# Antibody mutations at an endonuclease surface

The target, an endonuclease or one domain of it: MIHPKLEIVPTDSCIEWTGAHHKNGYGVISLNRKVAHELGVSRVQFVHRASYMQHKGPIPSGLVVRHTCDNKRCYNPEHLLLGTQKDNADDAVERGLSKRN

The starting antibody Fv: VH: QVQLVESGGGVVQPGRSLRLSCAASGFTFRRYSMHWVRQAPGKGLEWVAVIYDRSGITYYADSVKGRFTISRDNSKNTLYLQMNSLRAEDTAVYYCARQGTGLFGLPLGMDIWGQGTMVTVSS VL: DIQMTQSPSTLSASVGDRVTITCRASQSVYIWFAWYQQKPGKAPKLLIYKASSLQSGVPLRFSGSGSGTEFTLTISSLQPDDFATYYCQQYQDGYTFGQGTKVEIK

The site ran from a target helix bearing E38 and L39, across a helix ending in H55 and K56 and the loop from G57 to L63, to E78 and the strand containing L81 and L82. In the starting design, CDR-H2 lay against that strand, while CDR-H3 reached H55 and the neighboring I8, P10 and P77. The light chain met E38, L39 and the loop around P58 and S61.

All structures and binding outcomes here were predicted by computer, not measured. Residues are numbered sequentially along each chain, and each candidate was built on and compared with the best design so far, initially the starting Fv.

## CDR-H2 and the tip of CDR-H3

Heavy-chain I57G came out behind in the prediction. The isoleucine had packed against target L63, L82 and G83, whereas glycine made only a backbone hydrogen bond with L82. Light-chain S28 also lost contact with target E38. The hydrogen bond was probably a poor exchange for a side chain covering a hydrophobic patch.

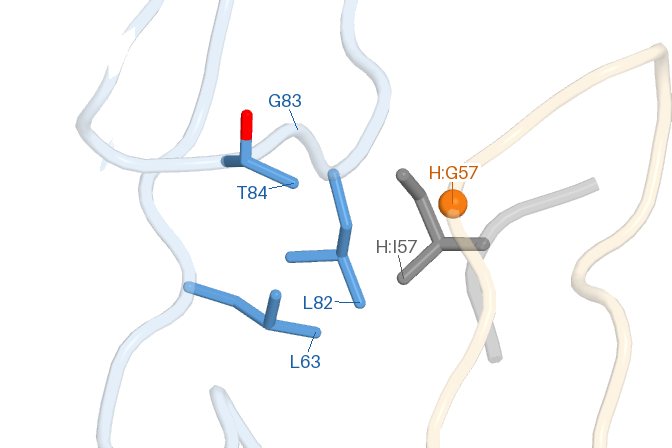
Heavy-chain I57G beside target L63, L82, G83 and T84, with the old side chain gray, the new one orange and target residues blue. Only one of the repeated predictions is pictured each time, with dashes for its possible hydrogen bonds; some don't hold up in repeat predictions, and the text doesn't count them.

With heavy-chain L106Y, predicted binding was essentially unchanged, and the mutation was not kept. Leucine had rested on target H55 and K56, but tyrosine found no steady partner, and contacts with target P77 and E38 were rearranged or lost. Meanwhile, heavy-chain R31 and D53 formed salt bridges with target E78 and K56, respectively, which may have offset the lost packing.

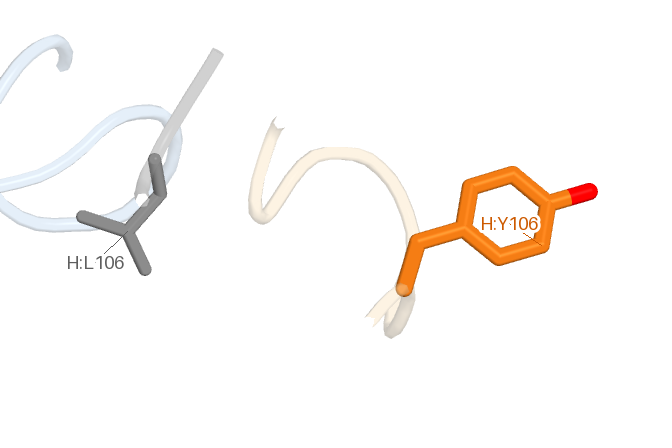
Heavy-chain L106Y, with the old binder laid onto the new pose and no target residue close enough to be drawn.

The candidate carrying heavy-chain F104I ranked worse. The phenylalanine ring had spanned target I8, P10, H55, P77 and E78; isoleucine retained only P10. Heavy-chain L106 and P107 also let go of target K56 and G57, respectively. Despite some new packing elsewhere, the smaller, branched side chain seemed unable to fill the ring's place in this pose.

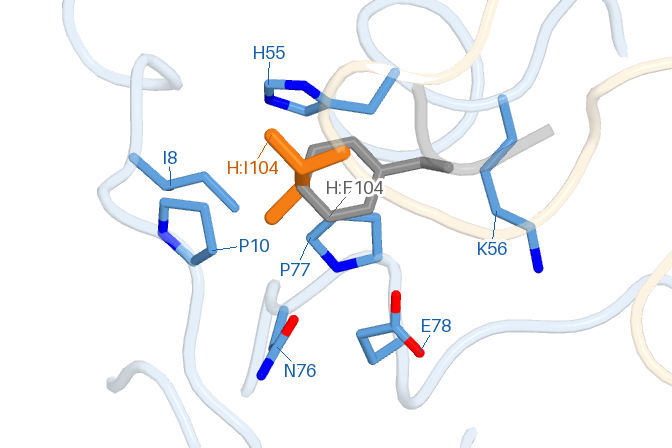
Heavy-chain F104I among target I8, P10, H55, P77 and E78.

Heavy-chain S55R and G105Y, combined with light-chain S28N, were predicted to diminish binding. The pose shifted, and the new tyrosine settled on target I8, P10 and H55 while heavy-chain F104 lost H55, P77 and E78, suggesting that the rings competed for one surface. The arginine packed on target L81 but approached the like-charged R66, and the asparagine lost serine's hydrogen bond to the target E38 backbone. Heavy-chain R31 and D53 again gained salt bridges, without rescuing the combination.

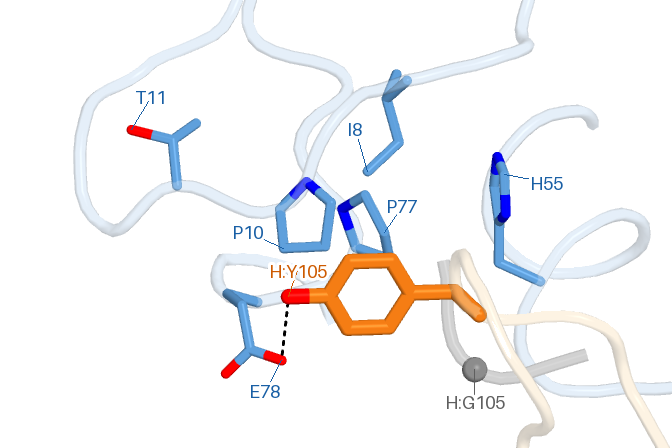
Heavy-chain G105Y near target I8, P10 and H55, with the old binder laid onto the new pose.

## CDR-L1 and the length of CDR-H3

The next candidate joined heavy-chain L103Y and L106I to light-chain S28Y and Y30G, and it ranked worse. Light-chain Y28 kept the hydrogen bond to target E38 and added packing on H37, but G30 gave up the old tyrosine's hold on E38 and L39. On the heavy chain, Y103 had no steady contact, I106 only grazed target H55, and F104 again lost H55, P77 and E78. Thinner packing on both chains was a plausible cause, though no mutation was isolated.

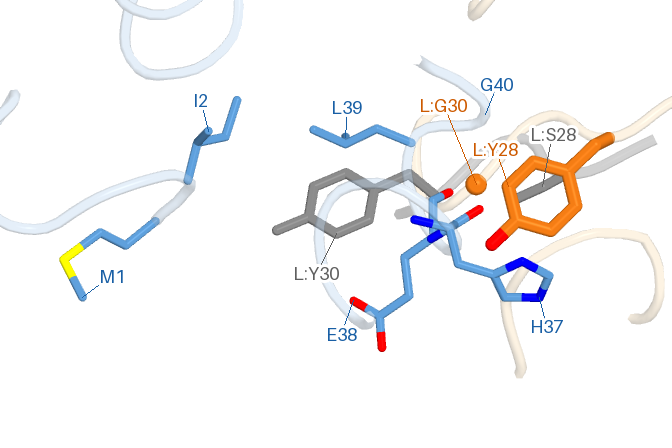
Light-chain S28Y and Y30G alongside target H37, E38, L39 and G40.

Heavy-chain D111N was predicted to boost binding and became part of the best design so far. Neither aspartate nor asparagine touched the target steadily, so the contacts did not explain the gain. Removing a charge at the base of CDR-H3 may have affected how the loop sat.

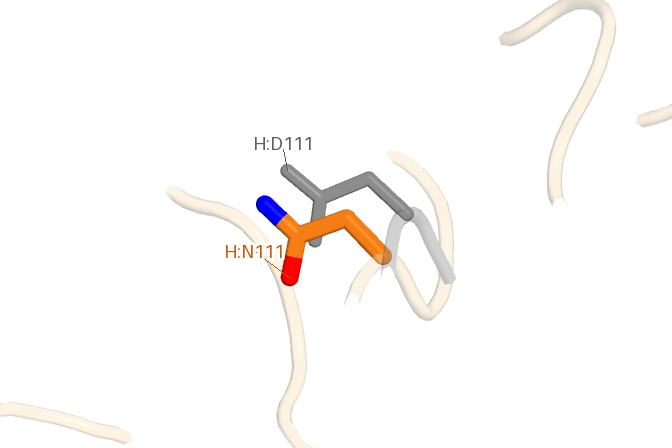
Heavy-chain D111N, with no target residue close enough to be drawn.

Together, heavy-chain R54Y, F104I and L106S came out far behind in the prediction. Tyrosine kept the packing on target L81 and removed a positive charge near K56. However, I104 merely brushed target Q54 and H55, and S106 traded packing on H55 and K56 for a backbone hydrogen bond with Q54. Light-chain hydrogen bonds to the target E38 and S61 backbones also disappeared. The result was consistent with the earlier cost of F104I, although the other mutations may have added to it.

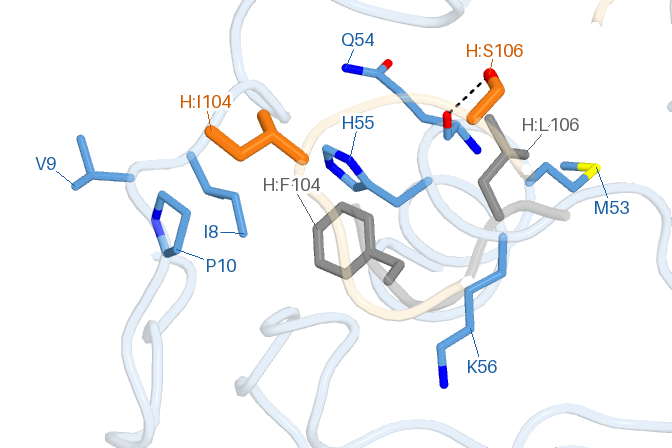
Heavy-chain F104I and L106S near target P10, Q54, H55 and K56, with the old binder laid onto the new pose.

A candidate with heavy-chain T101K and G109I and light-chain Y30N and D93E ranked far better, and all four mutations were carried forward. Where threonine had made no steady contact, heavy-chain K101 formed a salt bridge with target E78; position 109 remained out of contact. Light-chain N30 hydrogen-bonded to the target L39 backbone while still packing on that residue, and E93 preserved the hydrogen bonds to S61 and reached P60.

The pose also shifted. Heavy-chain R31 paired with target E78 and heavy-chain D53 with target K56, while heavy-chain R54 moved away from K56 and F104 released I8 and H55. Better charge matching probably contributed, but the R31 and D53 bridges had also appeared in candidates that gained nothing, and no single mutation could be credited.

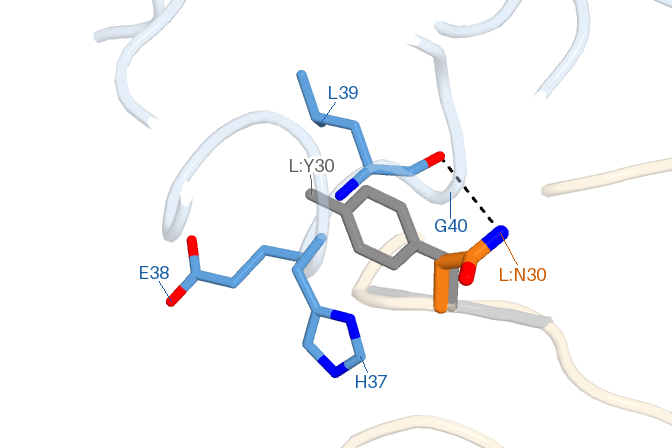
Light-chain Y30N beside target H37, E38, L39 and G40, with the old binder laid onto the new pose.

## Heavy-chain contacts around target H55, K56 and L81

Heavy-chain R54L, Y59L and L103I came out ahead in the prediction, giving a new best design so far. L54 still packed on target L81 but lacked arginine's hydrogen bond to the E78 backbone, and L59 kept target P60 while losing L63. Position 103 now occupied much of the surface once covered by F104. There, isoleucine retained leucine's packing on target I8, P10 and P77 and its backbone hydrogen bond to H55, dropping E78. Compact aliphatic side chains may have fitted these nonpolar spots better, but the contacts alone did not account for the gain.

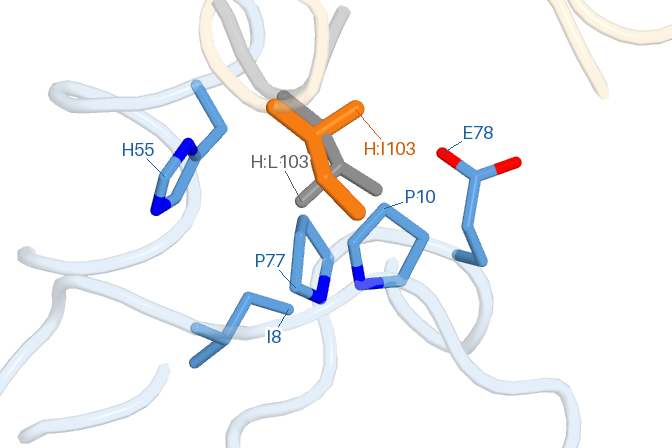
Heavy-chain L103I among target I8, P10, H55, P77 and E78.

Predicted binding fell with heavy-chain G102I. Isoleucine kept glycine's backbone hydrogen bond with target H55 and added packing on it, yet the adjacent heavy-chain I103 lost its own hydrogen bond to H55. A branched side chain probably restricted a backbone shape that glycine adopted easily.

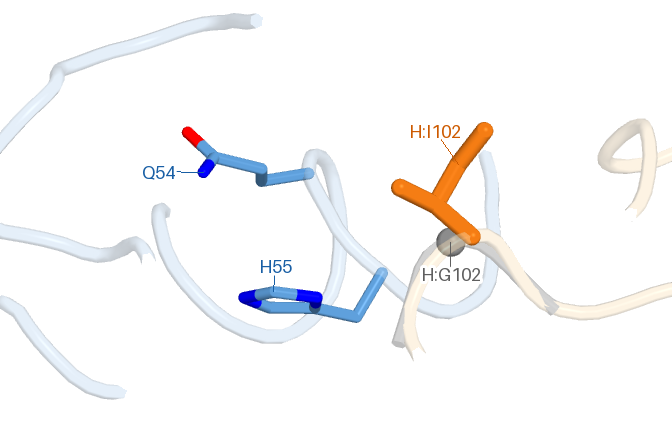
Heavy-chain G102I next to target Q54 and H55.

Heavy-chain D53Q ranked far worse. Aspartate had formed a salt bridge with target K56, and with the longer, neutral glutamine the complex could no longer be modelled with confidence. No new contacts could be read, but so large an effect from a lone mutation suggested that this charge pair anchored the pose.

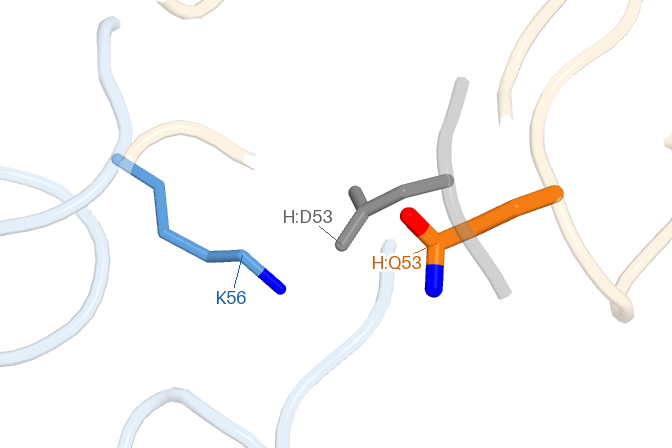
Heavy-chain D53Q with target K56.

## The light-chain loops and their heavy-chain neighbors

Light-chain I31V left the ranking about level and was not adopted. Valine lost isoleucine's packing on target L39 but preserved both the packing and the backbone hydrogen bond with E38. The extra carbon of isoleucine apparently mattered little.

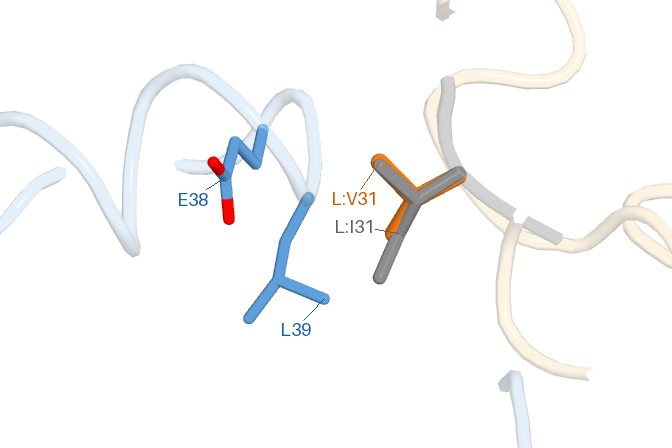
Light-chain I31V beside target E38 and L39.

Heavy-chain K101L and L108P, together with light-chain E93N, were predicted to diminish binding sharply. Leucine at 101 relieved a like-charge approach to target K56 but gave up the salt bridge with E78. Proline at 108 kept target K56 and G57 while losing H55, and light-chain N93 retained only the hydrogen bond to the S61 backbone. Heavy-chain R31 also lost a salt bridge with target D12, and heavy-chain S55 and Q99 lost hydrogen bonds to the target backbone. The polar network seemed to loosen broadly, with each mutation's share unknown.

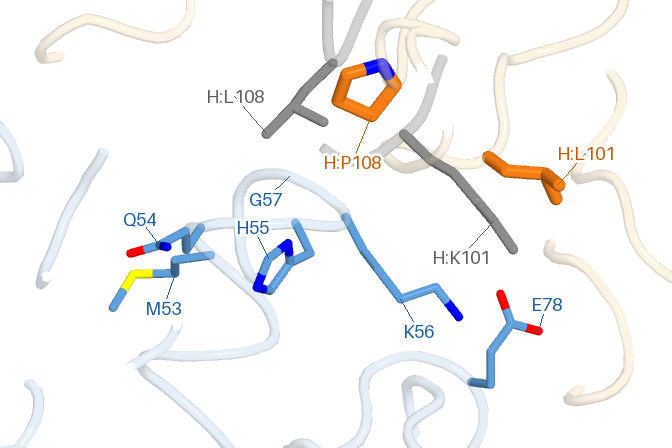
Heavy-chain L108P and K101L near target H55, K56, G57 and E78.

The combination of heavy-chain Y52N and F104K with light-chain I31L fell far behind in the prediction. Before, heavy-chain Y52 had packed on target L82, heavy-chain F104 on P10, and light-chain I31 on E38 and L39. Afterward, no reliable pose emerged. Replacing aromatic rings with polar or charged groups at nonpolar contacts was a likely cause, although I31L could not be excluded.

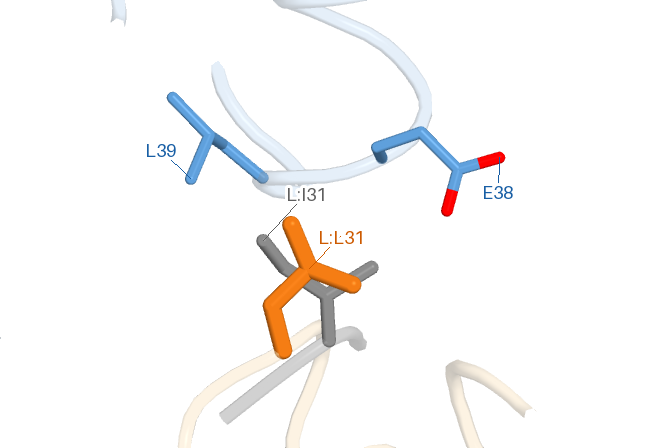
Light-chain I31L with target E38 and L39.

Heavy-chain L54Y with light-chain N30Q, Y91F and Q92D ranked worse. Heavy-chain Y54 and light-chain F91 preserved the packing on target L81 and P58, respectively, and light-chain D92, previously a marginal contact, gained a salt bridge with target R100. However, light-chain Q30 lost asparagine's hydrogen bond to the L39 backbone, and light-chain I31 lost its hydrogen bond and packing with E38. The weakened CDR-L1 attachment may have outweighed the new charge pair.

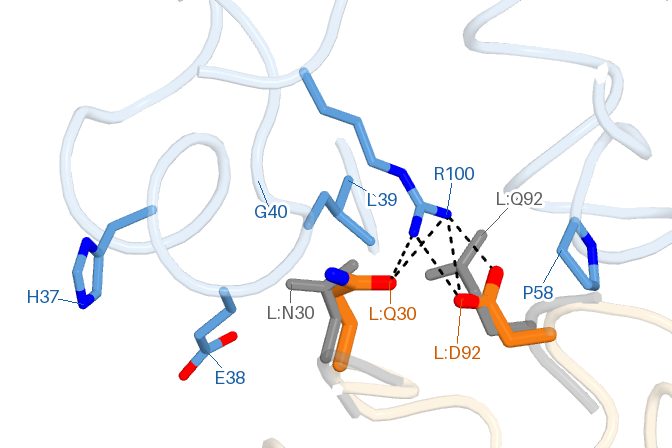
Light-chain N30Q and Q92D near target E38, L39, P58 and R100.

## The whole interface

The best design overall carried heavy-chain R54L, Y59L, T101K, L103I, G109I and D111N and light-chain Y30N and D93E. It ranked far better than the start, and its interface was predicted with confidence.

Its sequence: VH: QVQLVESGGGVVQPGRSLRLSCAASGFTFRRYSMHWVRQAPGKGLEWVAVIYDLSGITLYADSVKGRFTISRDNSKNTLYLQMNSLRAEDTAVYYCARQGKGIFGLPLIMNIWGQGTMVTVSS VL: DIQMTQSPSTLSASVGDRVTITCRASQSVNIWFAWYQQKPGKAPKLLIYKASSLQSGVPLRFSGSGSGTEFTLTISSLQPDDFATYYCQQYQEGYTFGQGTKVEIK

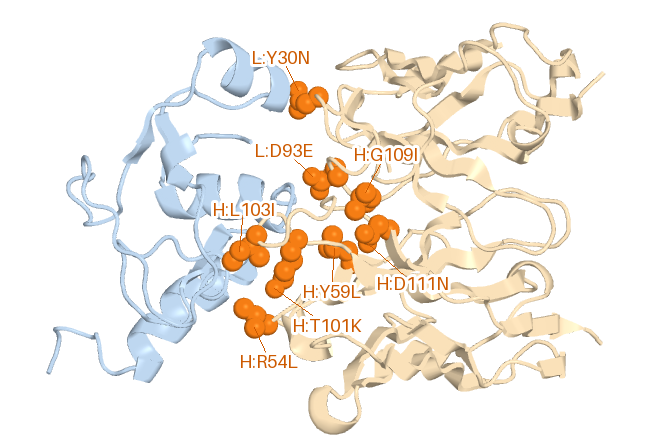
The whole final complex, with the target pale blue, the binder pale orange and side chains that differ from the start shown as orange spheres.

The predictions favored complementary charges around target K56, E78 and D12. The clearest case was heavy-chain D53 opposite K56, with heavy-chain K101 facing E78 and R31 reaching both E78 and D12.

They also favored hydrophobic cover from the heavy chain: Y52, L54 and I57 over target L81, L82 and L63, L59 on P60, and I103 and F104 on the I8, P10 and P77 patch. Every candidate that replaced F104 ranked worse. Glycine suited heavy-chain 102, with L108 packing along target H55 to G57, and neutral asparagine was preferred at 111 for reasons the contacts left open.

On the light chain, the favored arrangement placed a short amide at 30 and isoleucine or valine at 31 against the backbone of target E38 and L39, aromatic rings at 32 and 91 on P58, and glutamate at 93 on S61. Several of these choices were tested only in groups, or never varied. The predictions argued against neutralizing heavy-chain D53, stripping the side chain from heavy-chain I57, crowding the CDR-H3 tip, or adding a contact at the expense of existing backbone hydrogen bonds.